Designing a minibinder against a bacterial NADP-dependent oxidoreductase domain-containing protein

Target sequence: MDERQCPPSLEDSLKRLNTERIDIVYVHDPDVETYGKEQAINEAFPTLIELKEQKVIKAIGCGMNEWQMPLDFIQRFDLDIILLAGRYTLLDHSGLSQFLPECVNRNVKIAVGGPYNSGILARDLSKPVTFDYEPAPDDLVAQARELTKICLEHHVDLKAVALQFVLAHPAIATAIPGAQSIAELEENIKMVQQDIPATLWTSMREAGLIPQNAPTPS

Starting binder: GDLFVQKLDDGTKILSYVRDDGSVIQFIRDKNGNQKLRRIDPDDGKPKDFDVLIIFSDDDDDLR

A model of the two together, with the target as the first chain:
């Protein structure tokens, strides 16, 4: 017998796992690549579904900055979670009529990023603001000013209203406002905890600033 | 199927799932945190890669 020891093979470096768990796999931005939607439908999601059935992963999702493609995906596949960038906020209710109810019906949860709409709901509107990386349209600035006026009349922070509005929908599992510092994280926690009187939500509906059927905390 | 973890010298972490047909699914996180899902078929020399975000249960416990 040859007394030489072979170098370790790739297989020798592997560690077998008894209880390995990957919590979530998100298909990331399939709308950006030329064939990303078809690749997601024909290859990525079927592969992830098999992995979930084999208990390799616990949950399947996708992340993007629109709700229309995720709606198509949840109608085709049993997905668990959607990372939705900025498409359900005080200023954008476009998903309320179909996408969010479909998520509730299918037990799909949403994590919403950017509930402050690129800062338009969190900053002084006396200065130029942006929306979707463009100068904000005049009508959105006007809507944000009307929201701010009602918040001032009720002695509440617009940031608190923006966060609590998003979190009130049963499809929303969490909102991710972003935090560049511990101070910003602490502020976001305070905004979630702020008392908002029921009359604020009534005023918002009466002004036509939120839909009558939008869930609110009270 | 069997599940294996591998740490490369450059800091890349690979979690491999061997399917019953001999194909391998890999969850790859490189040293910079970039992530992909790779499928390797037994008779195909070209892997197929997909952009993904992977949330591990516990990086320290599950990926030694």
């Amino acid at each position: 017998m040859d007394e030489r020891q072979c170098p370790p093979s790739l297989e020798d470096s592997l560690k077998r796992l008894n209880t390995e768990r990957i919590d979530i796999v998100y298909v990331h931005d399939p709308d950006v690549e030329t064939y990303g939607k078809e690749q997601a439908i024909n290859e990525a999601f079927p592969t992830l579904i098999e992995l979930k059935e084999q208990k390799v992963i616990k949950a399947i999702g996708c992340g993007m900055n629109e709700w229309q493609m995720p709606l198509d995906f949840i109608q085709r596949f049993d997905l668990d979670i959607i990372l939705l960038a900025g498409r359900y906020t005080l200023l954008d209710h476009s998903g309320l009529s179909q996408f969010l109810p479909e998520c509730v019906n299918r037990n799909v949860k949403i994590a919403v990023g950017g509930p402050y709409n690129s800062g338009i709901l969190a900053r002084d509107l006396s200065k130029p603001v942006t929306f979707d990386y463009e100068p904000a349209p005049d009508d959105l600035v006007a809507q944000a000013r009307e929201l701010t006026k009602i918040c001032l009349e009720h002695h509440v922070d617009l940031k608190a209203v923006a966060l609590q509005f998003v979190l009130a929908h049963p499809a929303i599992a969490t909102a991710i406002p972003g935090a560049q510092s511990i101070a910003e994280l602490e502020e976001n926690i305070k905004m979630v905890q702020q008392d908002i009187p029921a009359t604020l939500w009534t005023s918002m509906r009466e002004a036509g600033l939120i839909p009558q059927n939008a869930p609110t905390p009270s | 199927g069997d599940l294996f973890v591998q740490k490369l010298d450059d800091g890349t972490k690979i979690l491999s799932y061997v399917r019953d047909d001999g194909s391998v699914i890999q969850f790859i996180r490189d040293k910079n945190g970039n992530q992909k899902l790779r499928r390797i078929d037994p008779d195909d020399g070209k892997p197929k890669d997909f952009d993904v975000l992977i949330i591990f249960s516990d990086d320290d416990d599950d990926l030694r």

All structures and binding outcomes here are computed predictions, with no laboratory measurements behind them.

1. Problem: What follows from Y17->E and R19->K in the binder's second strand? Solution: The candidate is a poorer predicted binder, so the starting design remains the parent sequence. Y17 lies against target L51, Q54 and V56, and R19 forms a salt bridge with target E50, whereas the candidate cannot be placed reliably. Lysine keeps the charge, so putting glutamate beside greasy residues is the likelier cause, though neither substitution is tested alone.

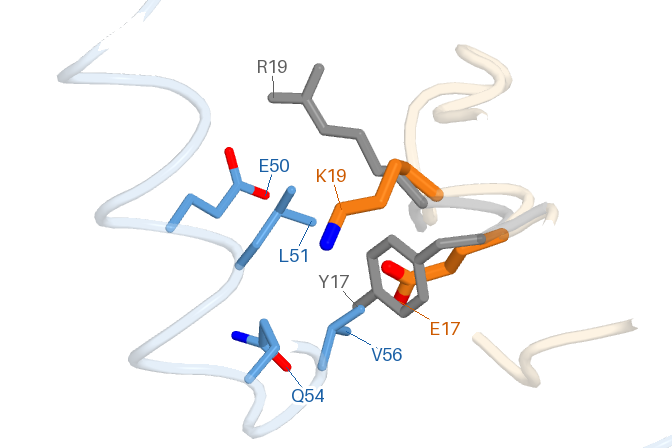
Y17->E and R19->K overlaid on the parent's pose near target E50, L51, Q54 and V56, with old side chains gray, new ones orange and target residues blue. These views use one predicted model apiece and draw its polar contacts as dashes; the discussion ignores those that don't recur across predictions.

2. Problem: How does the binder fare with L3->Q in strand one and F50->L in strand five? Solution: The modelled interaction gets weaker, and both are dropped. L3 meets target L17, while F50 covers target Q39, E43 and A44. No dependable pose emerges afterward, perhaps because both substitutions remove nonpolar surface.

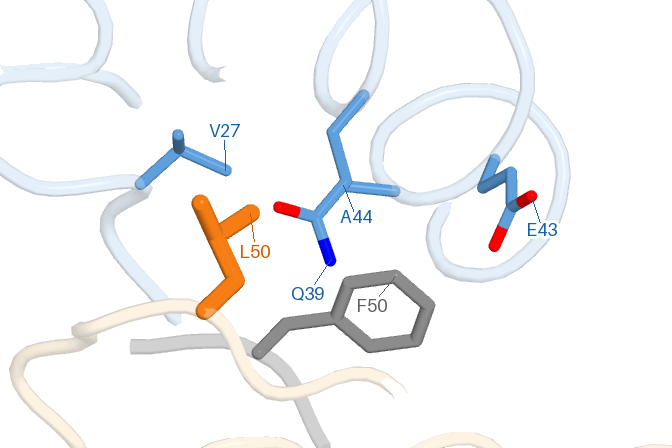
F50->L beside target V27, Q39, E43 and A44.

3. Problem: What does L37->Y do in the binder's fourth strand? Solution: The candidate is predicted to bind far worse and is discarded. L37 only grazes T47 and L48 on a target helix, yet with tyrosine the binder's placement becomes uncertain. A rigid, bulky ring probably cannot fit here.

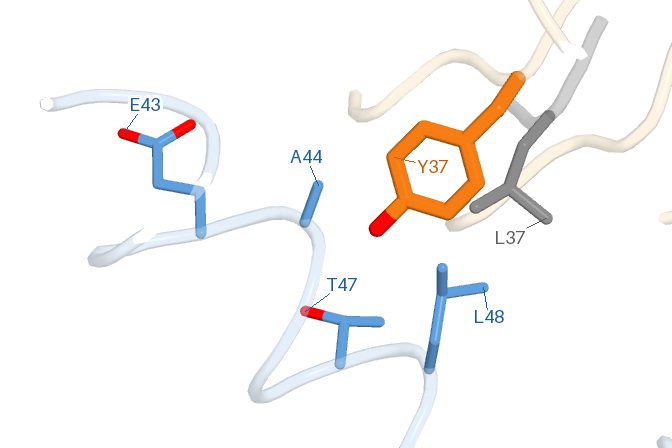
L37->Y near target E43, A44, T47 and L48.

4. Problem: What happens with binder substitutions F4->Y in strand one and F27->W in strand three? Solution: The modelled interaction gets much weaker, and the parent sequence stays. F4 touches target L14, and F27 sits among target I22, V25, L51, V56 and I57. The candidate has no reliable pose. Tryptophan may overfill that hydrophobic patch, although the two effects are not separated.

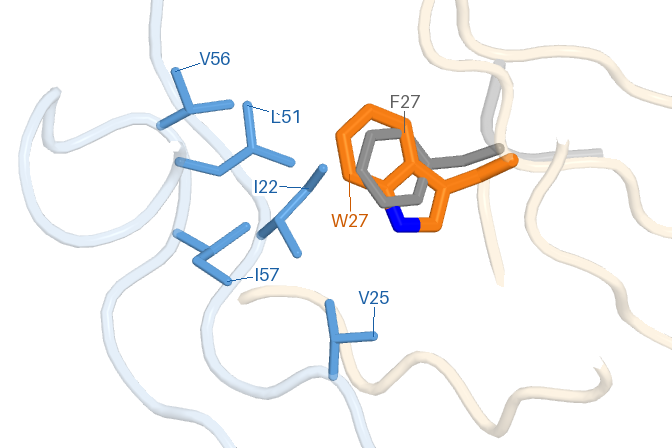
F27->W among target I22, V25, L51, V56 and I57.

5. Problem: What is the effect of K7->R in the binder's first strand? Solution: Predicted binding is essentially unchanged, and K7 stays. Neither side chain makes lasting contact with the target, which probably explains the indifference. Binder L3 picks up target R21 without evident benefit.

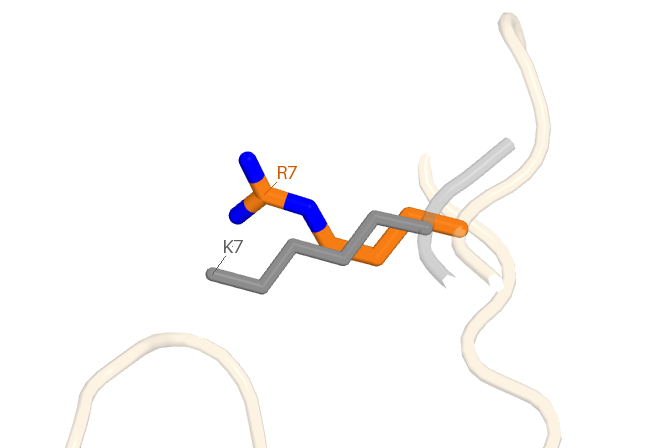
K7->R, with no target residue near enough to draw.

6. Problem: How do F50->E in strand five and I55->K in strand six affect the binder? Solution: This candidate is a far poorer predicted binder and is set aside. F50 rests on target Q39, E43 and A44. I55 makes backbone hydrogen bonds with target D23 and I24 and nestles against both and Y26. With charges at these sites, no trustworthy pose is found. Repulsion from target E43, lost hydrophobic packing or both could be responsible.

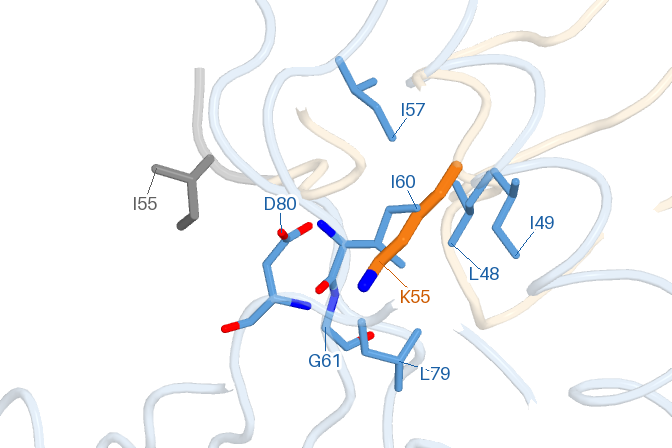
I55->K overlaid on the parent's pose near target L48, I49, I57 and I60.

7. Problem: What comes of L3->I and F4->I in the binder's first strand? Solution: The candidate is predicted to bind worse, so neither is kept. L3 and F4 touch target L17 and L14 respectively, but neither isoleucine holds a contact. Binder F27 also loses target V56. Hydrophobicity alone seems insufficient at this edge, and side-chain shape may matter too.

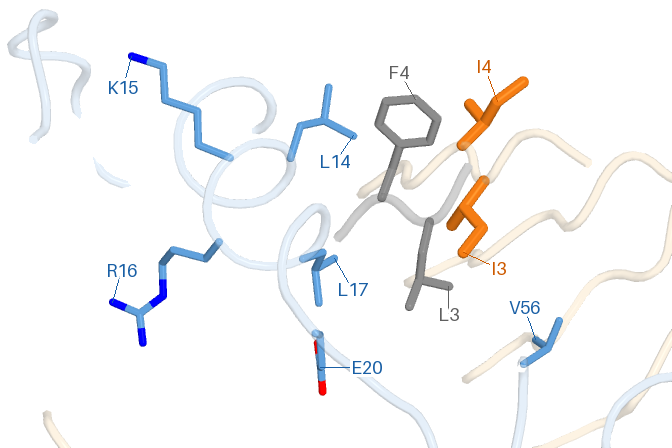
L3->I and F4->I near target L14, K15, R16 and L17.

8. Problem: How does F56->W in the binder's sixth strand turn out? Solution: The modelled interaction gets stronger, and this candidate becomes the parent sequence. Both rings lie against target I22, which the broader tryptophan may cover more fully. Elsewhere, binder F27 trades target V56 for L48, binder I25 loses target L51, and binder I55 loses target Y26, so the contacts alone do not account for the gain.

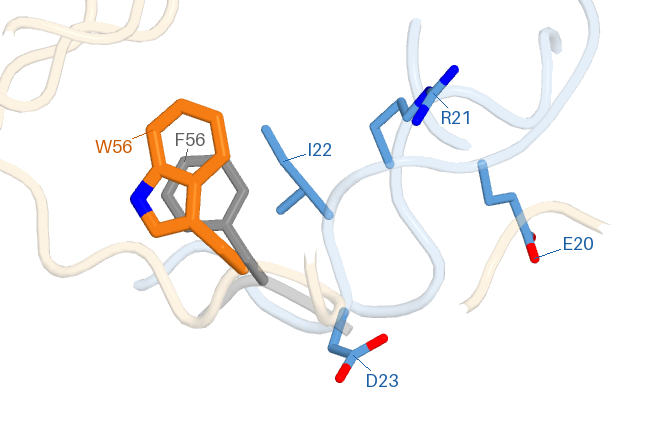
F56->W beside target E20, R21, I22 and D23.

9. Problem: What results from binder substitutions F27->D in strand three and R39->H in strand four? Solution: The candidate is predicted to bind much worse, and both are rejected. F27 is surrounded by target I22, V25, L48, L51 and I57, whereas R39 merely brushes target E43. The new complex cannot be modelled with confidence. Burying aspartate among hydrocarbon side chains is the likelier culprit, though histidine may contribute.

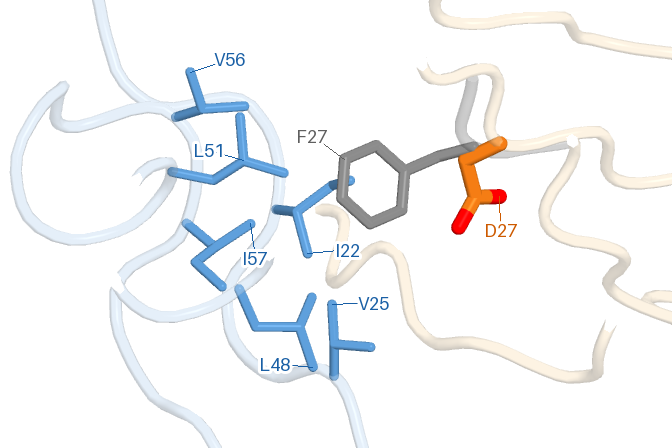
F27->D overlaid on the parent's pose among target I22, V25, L48, L51 and I57.

10. Problem: What does L63->Y do in the binder's C-terminal tail? Solution: The modelled interaction holds about level, and L63 is retained. Leucine skims target R21, while tyrosine finds no stable partner. A salt bridge appears between binder D58 and target R21 without a clear advantage, suggesting that this end matters little.

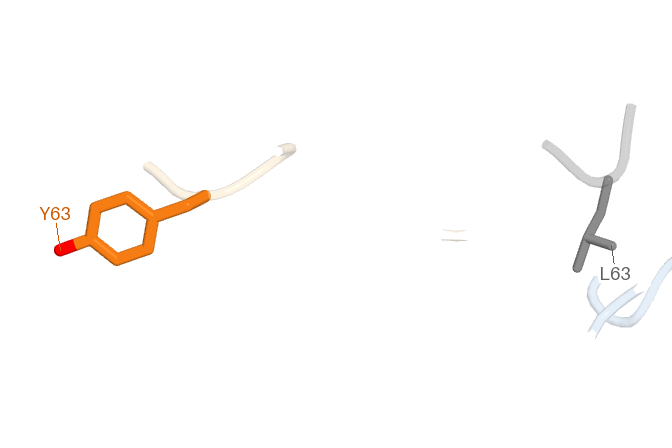
L63->Y with the old binder overlaid on the new pose and no target residue close enough to draw.

11. Problem: How does the binder respond to F4->I in strand one with L53->H in strand six? Solution: It is a comparable predicted binder, and the parent sequence stands. F4's contacts with target L14 and R16 vanish, as do the backbone hydrogen bonds from binder L3 and V5 to target L17 and K15. H53 preserves leucine's backbone bond and packing with target Y26 and adds target H28, while binder I25 regains target L51. Gains and losses may cancel.

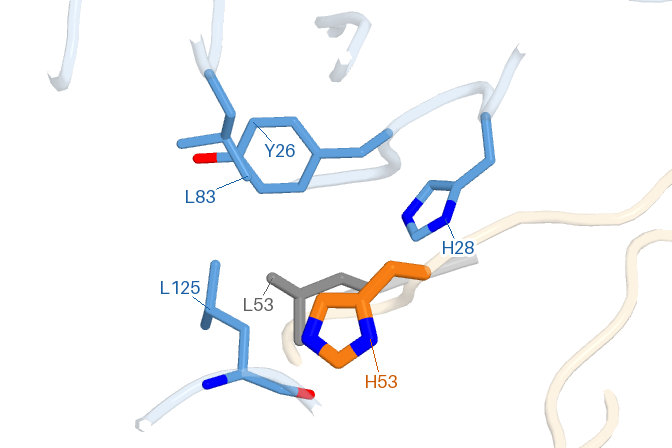
L53->H near target Y26, H28 and L83.

12. Problem: What follows from F27->L in the binder's third strand and D51->N in the loop before its sixth? Solution: The candidate is a better predicted binder, and both substitutions carry forward. L27 keeps target V25 and L51 but gives up phenylalanine's contacts with I22, L48 and I57. Binder Y17 gains a hydrogen bond to target Q54, and binder I25 and L37 gain target L51 and A44, although binder V5 loses target K15. N51 retains the backbone bond to target H28. A smaller side chain may let its neighbors settle closer, and shedding a negative charge may suit this acidic region, but the credit cannot be divided.

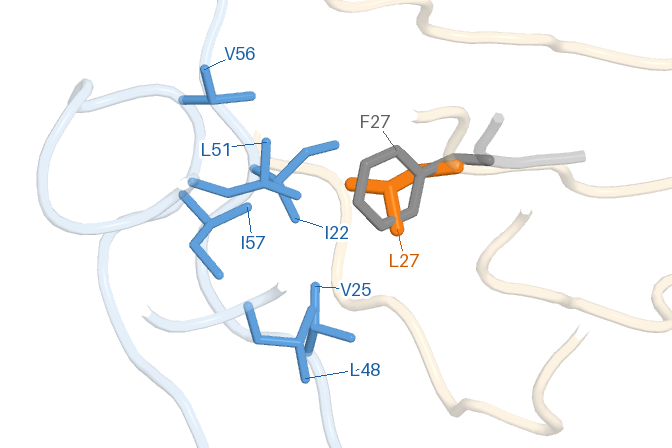
F27->L among target I22, V25, L48, L51 and I57.

13. Problem: What happens with binder substitutions L37->M in strand four and I55->V in strand six? Solution: This candidate is predicted to bind better and becomes the parent sequence. M37 touches target A44, T47 and L48 just as leucine does, and V55 preserves the backbone bonds and packing with target D23 and I24. Binder N51 and L53 gain contacts with target H28, while binder Y17, L27 and R39 lose theirs with target Q54, L51 and T47 respectively. Flexible methionine may fit where tyrosine cannot, but the contacts do not reveal which substitution helps.

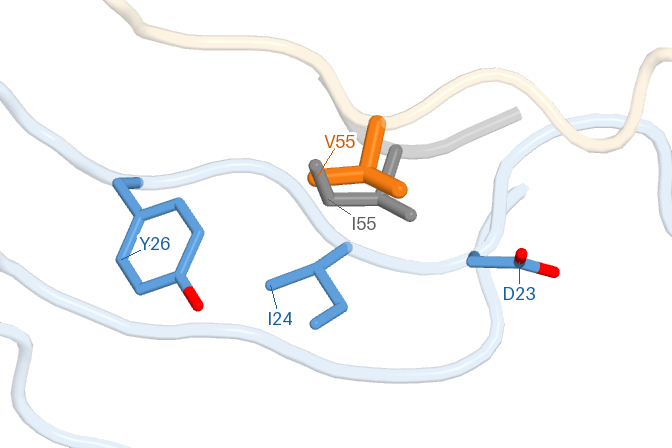
I55->V beside target D23, I24 and Y26.

14. Problem: What is the effect of L27->V in the binder's third strand? Solution: The modelled interaction gets weaker, so L27 stays. Leucine now reaches target I22 and V25, but valine reaches only I22. Binder M37 also loses target A44 and T47, and binder L3 loses target L17, although binder F50 gains target T47. Valine is probably too short to fill the patch.

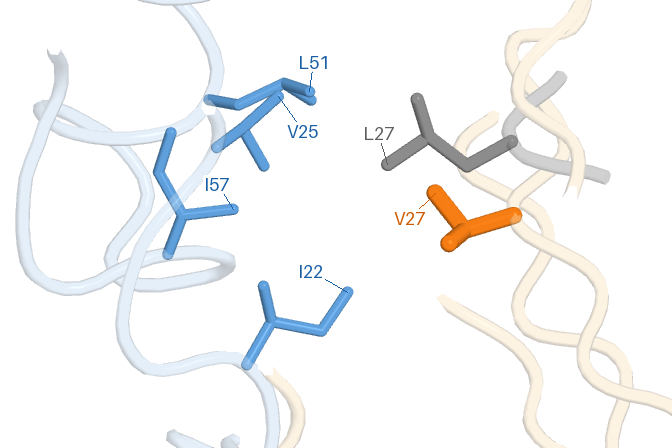
L27->V near target I22, V25, L51 and I57.

15. Problem: How do F4->Y and V5->H in the binder's first strand fare? Solution: Predicted binding is about the same, and neither is adopted. Y4 meets target L14 as phenylalanine does. H5 exchanges valine's contact with target L17 for glancing ones with target S13, L14, L17 and R21, and binder S57 loses a hydrogen bond to the backbone of target D23. Tolerance of Y4 here points toward F27->W as the main problem in candidate 4, although the parent sequences differ.

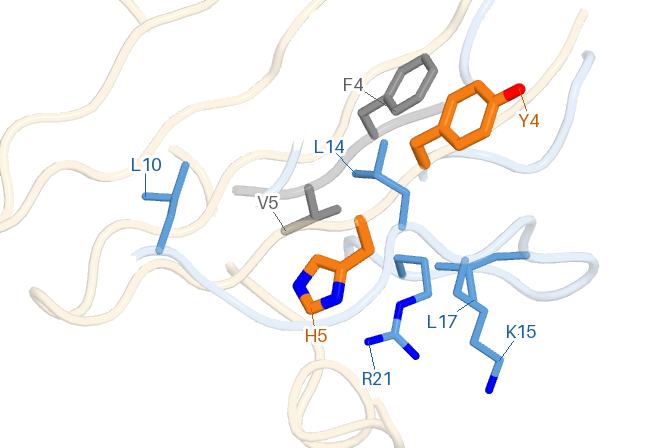
F4->Y and V5->H near target L10, L14, K15, L17 and R21.

The best design is candidate 13, a far better predicted binder than the start, with a confidently modelled interface. It carries F27->L, L37->M, D51->N, I55->V and F56->W.

Final binder: GDLFVQKLDDGTKILSYVRDDGSVIQLIRDKNGNQKMRRIDPDDGKPKDFNVLIVWSDDDDDLR

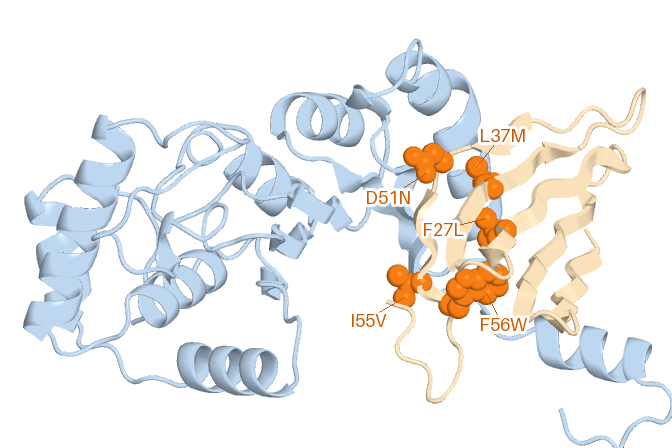
The final complex, with the target pale blue, the binder pale orange and side chains that differ from the start as orange spheres.

The predictions favor a binder whose residues 51 to 57 pair, backbone to backbone, with target R21 to H28. Along that stretch they favor tryptophan at binder position 56 against target I22, a small hydrophobic residue at 55 and neutral asparagine at 51. The target's greasy surface around I22, V25, L48 and L51 appears to want medium-sized nonpolar side chains, with leucine at binder position 27 and methionine at 37. Around these, binder L3, Y17 and F50 supply further packing, while binder R19 pairs with target E50, and binder R39 and K48 with target E43. Binder positions 4, 5, 7, 53 and 63 seem more forgiving. The predictions disfavor tyrosine at 37 and valine at 27. Less certainly, since these occur only in paired substitutions, they also disfavor tryptophan at 27, replacing L3 or F50, and charges at 17, 27 or 55.